# A nanobody against the ribonuclease VapC

How does a protein grip a surface where hydrophobic side chains, exposed backbone and charged groups lie side by side? It must cover the first, supply hydrogen bonds to the second and accommodate the third, all in one pose. That was the problem posed by this site on ribonuclease VapC from a Flavobacteriales bacterium.

The target sequence: MSGESLVLDTNVALFLLRGDRSAADAIAGQRVVISFITYMELLSKPGMSRAETKAVTAFVNEWPMIELDARIMEEAIRLRKTYRLKIPDAIVAATALTQQIPLLTADGDFERIKDEVAVLMYEV

The starting nanobody: QVQLVETGGGLVQPGGSLRLSCTASGFDFSKKMMTWYRQAPGKQRELVAVINADNSQANYTDSVRGRFTISRDNTKNMVYLQMNSLKPEDTAVYYCNVQGERSWGQGTQVTVSS

This is the structural model for those sequences.
Amino acid sequence: MSGESLVLDTNVALFLLRGDRSAADAIAGQRVVISFITYMELLSKPGMSRAETKAVTAFVNEWPMIELDARIMEEAIRLRKTYRLKIPDAIVAATALTQQIPLLTADGDFERIKDEVAVLMYEV
Amino acid sequence: QVQLVETGGGLVQPGGSLRLSCTASGFDFSKKMMTWYRQAPGKQRELVAVINADNSQANYTDSVRGRFTISRDNTKNMVYLQMNSLKPEDTAVYYCNVQGERSWGQGTQVTVSS
């Protein structure tokens, strides 16, 4: 039985890392996952100190990460072409689509895919 | 071909209740997340609720949380939306859908007015 309920985009994950209470409330009682691209974006931010990197790594490693596979890649290509998404956004959307999980995001660009991907908008 | 048929809409007073039904076919229903959306006049279609394939987890947009309940019956390929404490702002055409589908059924009209 799968209890997965939300894919996070990078911005929502960042709000959680900064202790944003509205973001914490939005995921309360939910299982969350991230795409590999979100993992990469969170851990590759320039200018993080060693202490910050360790804290982010520990926090993010508590979330299951969905790796890129051929199906996610094919859907990301299609979604990018169809909705003119940036590549990282297309991968996040394709992850939600293929995993049959809604996407939680603050990025209004994802409204463009709402006809085929369930998007829960997090209000900043 | 995916077929989605929504029923159960109607006219109701504020504070009332309705139960919407959706009959689904043309895909492996038991393996797919199901959704309800709504579209009020002059507005974009918005997500209302989602339910995962095994009926174990639901999520809702904030405006309906605590008032609406999504459920499914995988033996009948049905998804439902129980709507309680209805408000005039819930007036809309309601659509069910399956994650990844870009076409929509006719929907069912819900009108909440005194």

Numbering runs sequentially along each chain, without an antibody scheme. All structures and binding effects here were computed, and none was measured.

At the start, the binder's CDR1 lay against target Q100, I101 and P102, while CDR2 reached S5 and L120. CDR3 and the framework met the target's K114–A118 stretch, which includes the acidic D115 and E116. Each design was built on the current lead and compared with it.

## The flanks of the site

The first design, N97→E in CDR3, was predicted to bind far worse. The asparagine had only grazed target D115, and with glutamate the complex could not be modelled reliably. Placing one carboxylate near another may have contributed.

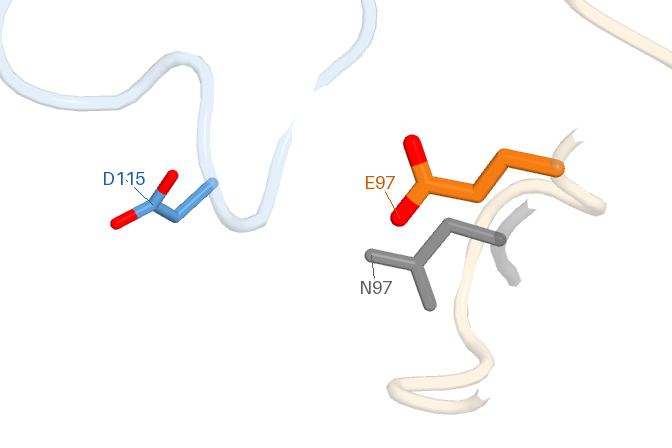
N97→E near target D115, with the old side chain gray, the new one orange and target residues blue. Only one of the repeated predictions is pictured each time, with dashes for its possible hydrogen bonds; the discussion ignores those that don't recur across predictions.

With N59→S in CDR2, computed binding went down. The asparagine had rested against target L120, whereas serine hydrogen-bonded to target Q30. The new bond apparently did not repay the lost cover over the leucine, and the starting design remained the lead.

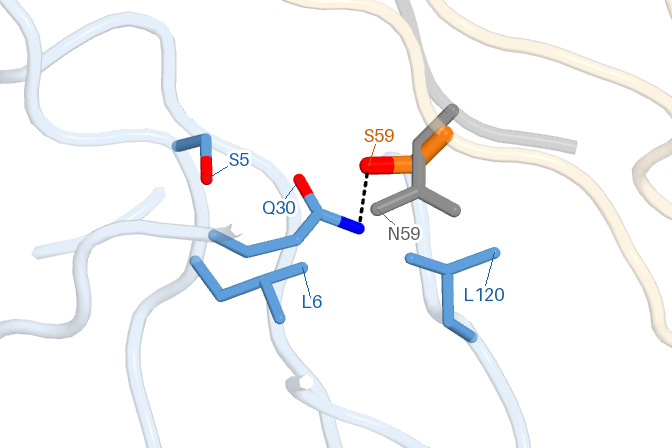
N59→S with target S5, L6, Q30 and L120.

## CDR3 and the acidic loop

G100→L was expected to hurt. The binder's glycine had made a backbone-to-backbone hydrogen bond with target E116. Leucine gave this up and leaned on target L97 and Q100, while binder Q99 lost its bonds to the backbone of target A96 and I101. The extra bulk probably displaced the loop.

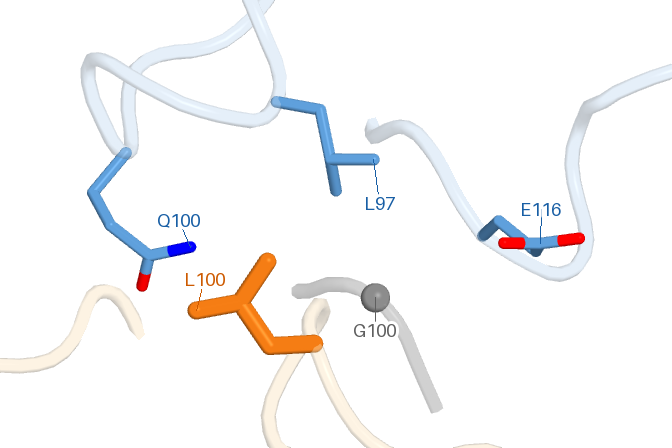
G100→L with target L97, Q100 and E116.

E101→N was predicted to bind better and became the current lead. Both side chains merely brushed target D115 and E116, though framework Y37 gained contact with target K114. A neutral amide may suit this spot, but the contacts say little about why.

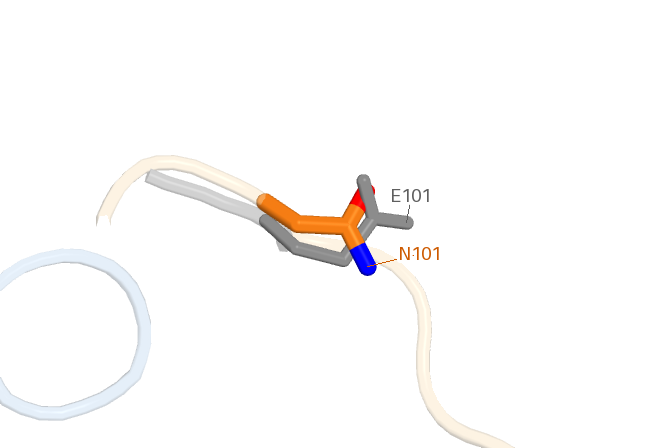
E101→N, with no target residue close enough to draw.

Q99→F + R102→H sent computed binding sharply down, leaving no trustworthy pose. Binder Q99 had hydrogen-bonded to the backbone of target A96, I101 and A118, which a phenylalanine side chain cannot do. Binder R102 had lain against target E116, close to the similarly charged R78. Either mutation could have been responsible.

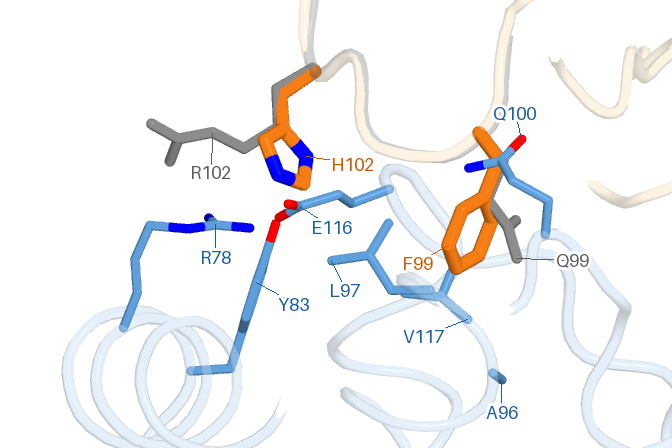
Q99→F + R102→H laid onto the earlier design's pose, with target residues including R78, A96, Q100 and E116.

N101→K was predicted to bind much worse. One might expect lysine to welcome the target's D115 and E116, yet it stayed as peripheral as the asparagine. Meanwhile, framework R45 lost its salt bridge to D115, and binder K32 lost contact with target Q100. Simple charge matching evidently did not govern this position, and the lead kept N101.

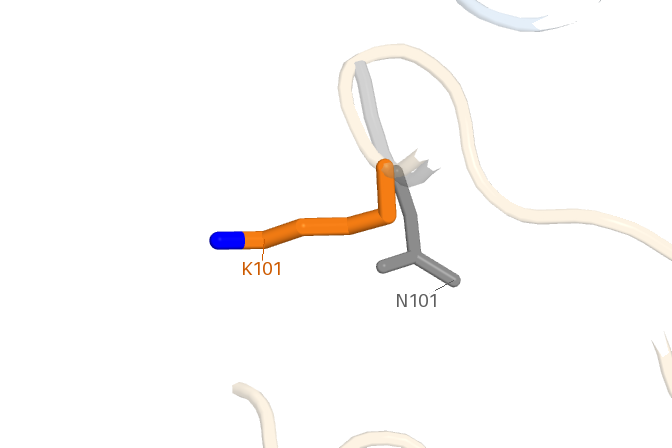
N101→K, with no target residue near enough to show.

## The amino terminus and the central patch

For Q57→R in CDR2, computed binding fell. Glutamine had skimmed target S5, while arginine reached E4 and hydrogen-bonded to the backbone of G29. Binder N52 and D54 also gained contacts with the target's amino-terminal segment. These additions do not explain the decline.

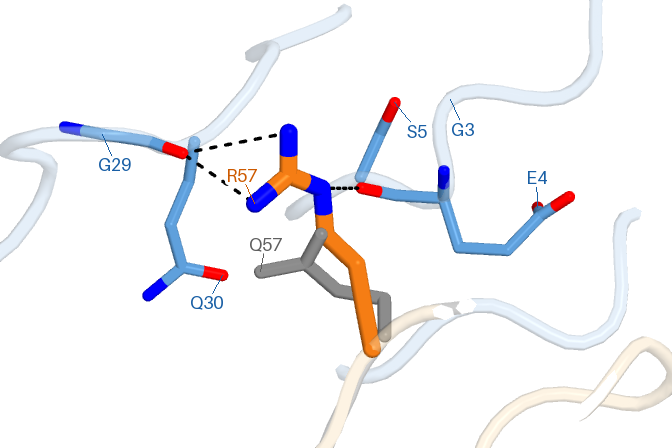
Q57→R with target G3, E4, S5, G29 and Q30.

Q99→Y + R102→S was expected to hurt badly. Tyrosine filled the patch around target L97 and V117 and kept bonds to the backbone of I101 and A118, but lost the one to A96. Serine abandoned arginine's contact with target E116. Removing the positive charge near target R78 did not rescue the pair, whose separate effects remain unknown.

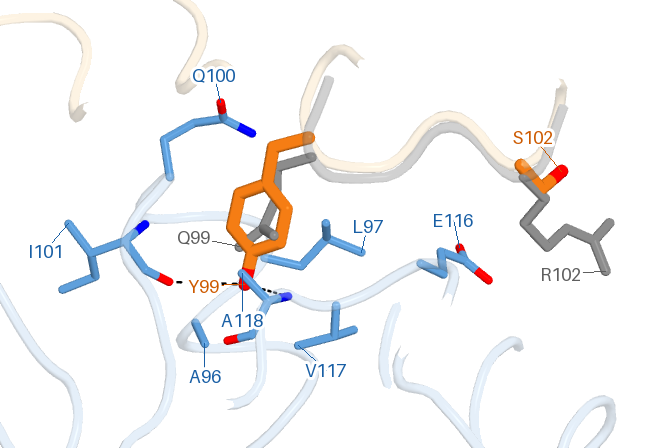
Q99→Y + R102→S with target residues including A96, L97, I101, E116 and A118.

M33→P + N101→F was also predicted to bind far worse, with no dependable placement on the target. Binder M33 had covered target Q100, I101 and P102 and bonded to Q100 through its backbone. Proline restricts the backbone and lacks an amide hydrogen, which may have mattered. However, phenylalanine replaced N101 beside the acidic loop at the same time, so the blame cannot be assigned.

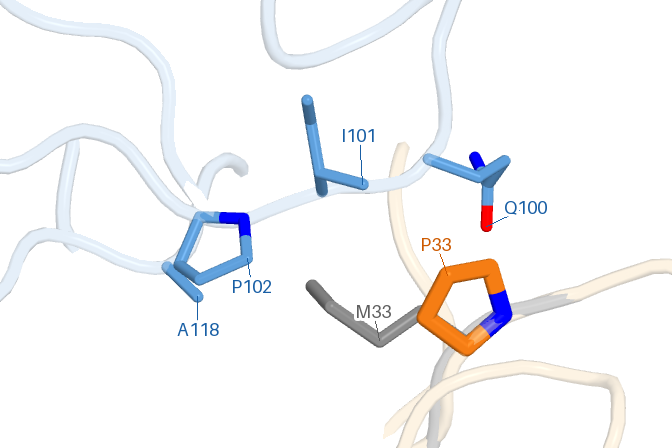
M33→P laid onto the earlier design's pose, with target Q100, I101, P102 and A118.

G100→Q lowered computed binding. Unlike leucine, glutamine preserved the backbone bond to target E116, and it too touched target L97. Still, binder Q99 again lost its bond to target A96, and the R45 salt bridge disappeared. Since both a hydrophobic and a polar replacement fell short, glycine's small size or flexibility probably suited this loop.

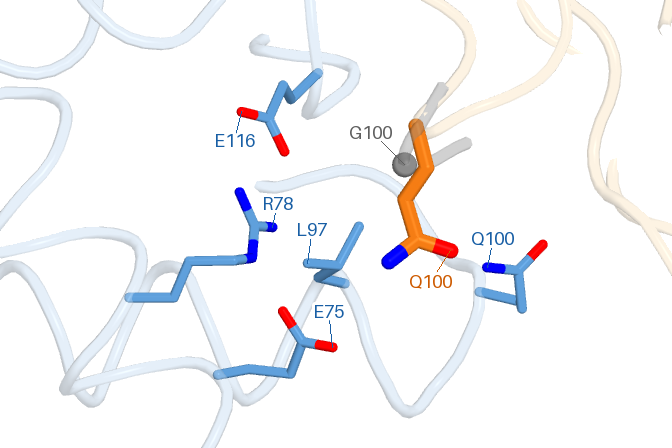
G100→Q with target E75, R78, L97, Q100 and E116.

D54→Q + R102→Y was predicted to weaken binding greatly. Binder position 54 lost its faint contact with target S2, and tyrosine lay against target E116 as arginine had. Losing the positive charge beside that glutamate is a plausible cause, since every design replacing R102 fared poorly. Each, however, carried a second mutation.

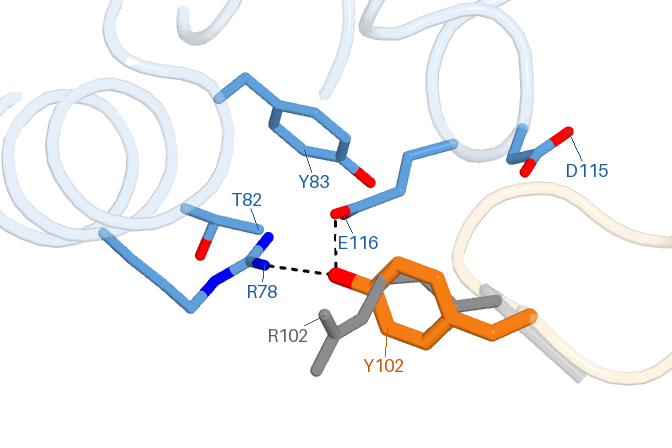
R102→Y with target R78, T82, Y83, D115 and E116.

## CDR1 and the base of CDR3

With S56→G + N97→P, computed binding dropped steeply. The original residues had only light contacts, with target S2 and D115 respectively, and neither replacement held on to the target. Such small losses hardly account for the result. Glycine loosens a backbone and proline constrains it, so altered loop shapes are a possibility.

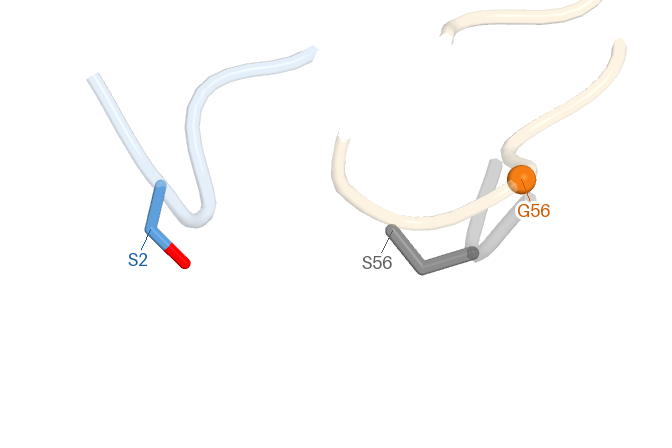
S56→G near target S2.

M33→F on its own was expected to hurt severely, and the binder no longer settled into a credible pose. Flexible methionine had fitted against target Q100, I101 and P102. A rigid aromatic ring may have been too bulky for that space.

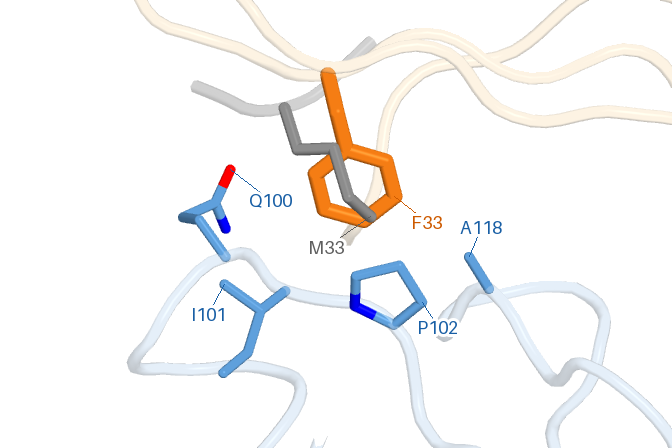
M33→F with target Q100, I101, P102 and A118.

N97→Y was predicted to bind worse. Tyrosine turned a glancing contact with target D115 into close packing and a hydrogen bond to its backbone. There were gains elsewhere too, but binder K32, Y37 and L47 lost their packing against target Q100, K114 and L120, respectively. The local improvement seems to have cost contacts across the interface, and the lead still carried only E101→N.

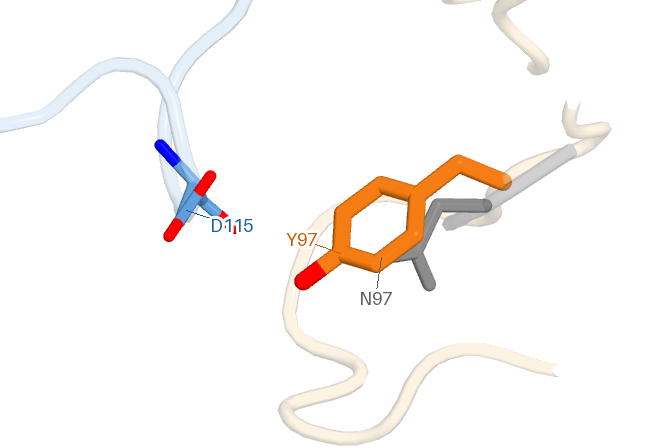
N97→Y beside target D115.

## CDR2 and the amino-terminal strand

S56→T + Q57→R took computed binding down. Threonine hovered near target G3 and E4, where serine had been near S2. Arginine lay against G3 and E4 and bonded to the backbone of E4 and G29. As with Q57→R alone, richer contacts came with a poorer prediction, for no evident reason.

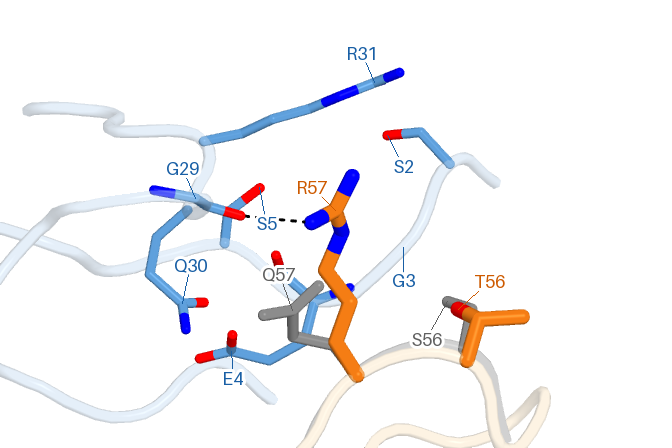
S56→T + Q57→R with target S2–S5 and G29–R31.

S56→D was predicted to bind better and became the current lead. The aspartate itself made no lasting contact, losing even serine's light touch on target S2. Around it, binder N52 gained a hydrogen bond to the backbone of target S5, Q57 met target Q30, and V50 met target P102. The benefit may have been indirect, through the way CDR2 sat.

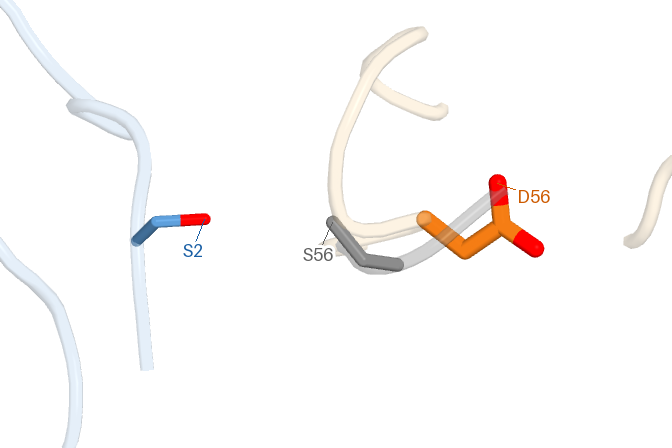
S56→D near target S2.

M33→G + A58→Y was expected to help, and it took over as the lead. Glycine surrendered methionine's packing and stayed only loosely near target Q100, but binder K31 and A53 now bonded to that glutamine through their backbones. Alanine at 58 had made no stable contact. Tyrosine there lay against target G3 and E4 and formed backbone-to-backbone bonds with G3 and S5, much as neighboring strands do.

The R45 salt bridge, the K32 contact and the N52 bond to S5 were lost. Removing bulk at 33 may have let CDR2 settle along the target's strand, but neither mutation was tried alone.

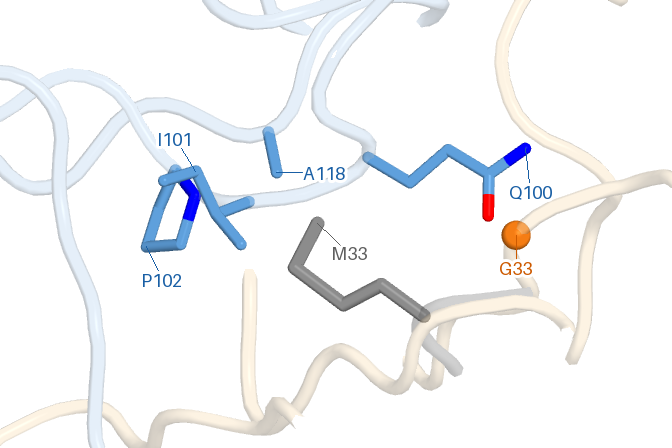
M33→G with target Q100, I101, P102 and A118.

## What the target asks of a binder

The best design overall combined M33→G + S56→D + A58→Y + E101→N. It had a confidently modelled interface and was predicted to bind far better than the starting nanobody.

The final sequence: QVQLVETGGGLVQPGGSLRLSCTASGFDFSKKGMTWYRQAPGKQRELVAVINADNDQYNYTDSVRGRFTISRDNTKNMVYLQMNSLKPEDTAVYYCNVQGNRSWGQGTQVTVSS

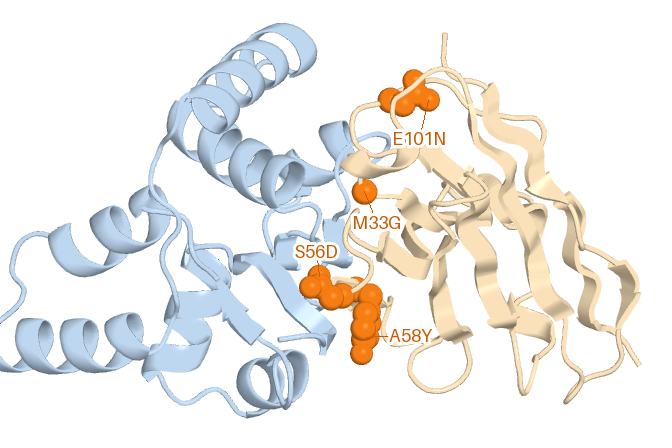
The final complex, with the target pale blue, the binder pale orange and side chains that differ from the start as orange spheres.

The predictions favored a binder that pairs with the target's backbone in separate regions. At the amino terminus, binder D56 and Y58 bonded to the G3–S5 strand, supported by the amides of Q57 and N59 and a salt bridge from R65 to target E4. At the acidic loop, binder G100 paired with target E116, while R102 supplied a salt bridge to it.

Between these regions, hydrophobic L47 and V50 covered target P102, A118 and L120, and the backbones of binder K31 and A53 held target Q100. Framework Y37, Q44 and R45 hydrogen-bonded to target K114, and W104 lay against target D115.

On the binder, the predictions favored glycine at 100, asparagine at 59, 97 and 101, glutamine at 57, aspartate at 56, and glycine at 33 together with tyrosine at 58. Keeping Q99 and R102 looked prudent, although neither was changed alone and Q99 retained only its packing against target Q100 in the final model. The predictions argued against a ring at 33, added bulk at 100, either charge at 101 and arginine at 57. Extra contacts at a mutated residue often accompanied worse computed binding, so each mutation is best judged by what happens across the whole interface.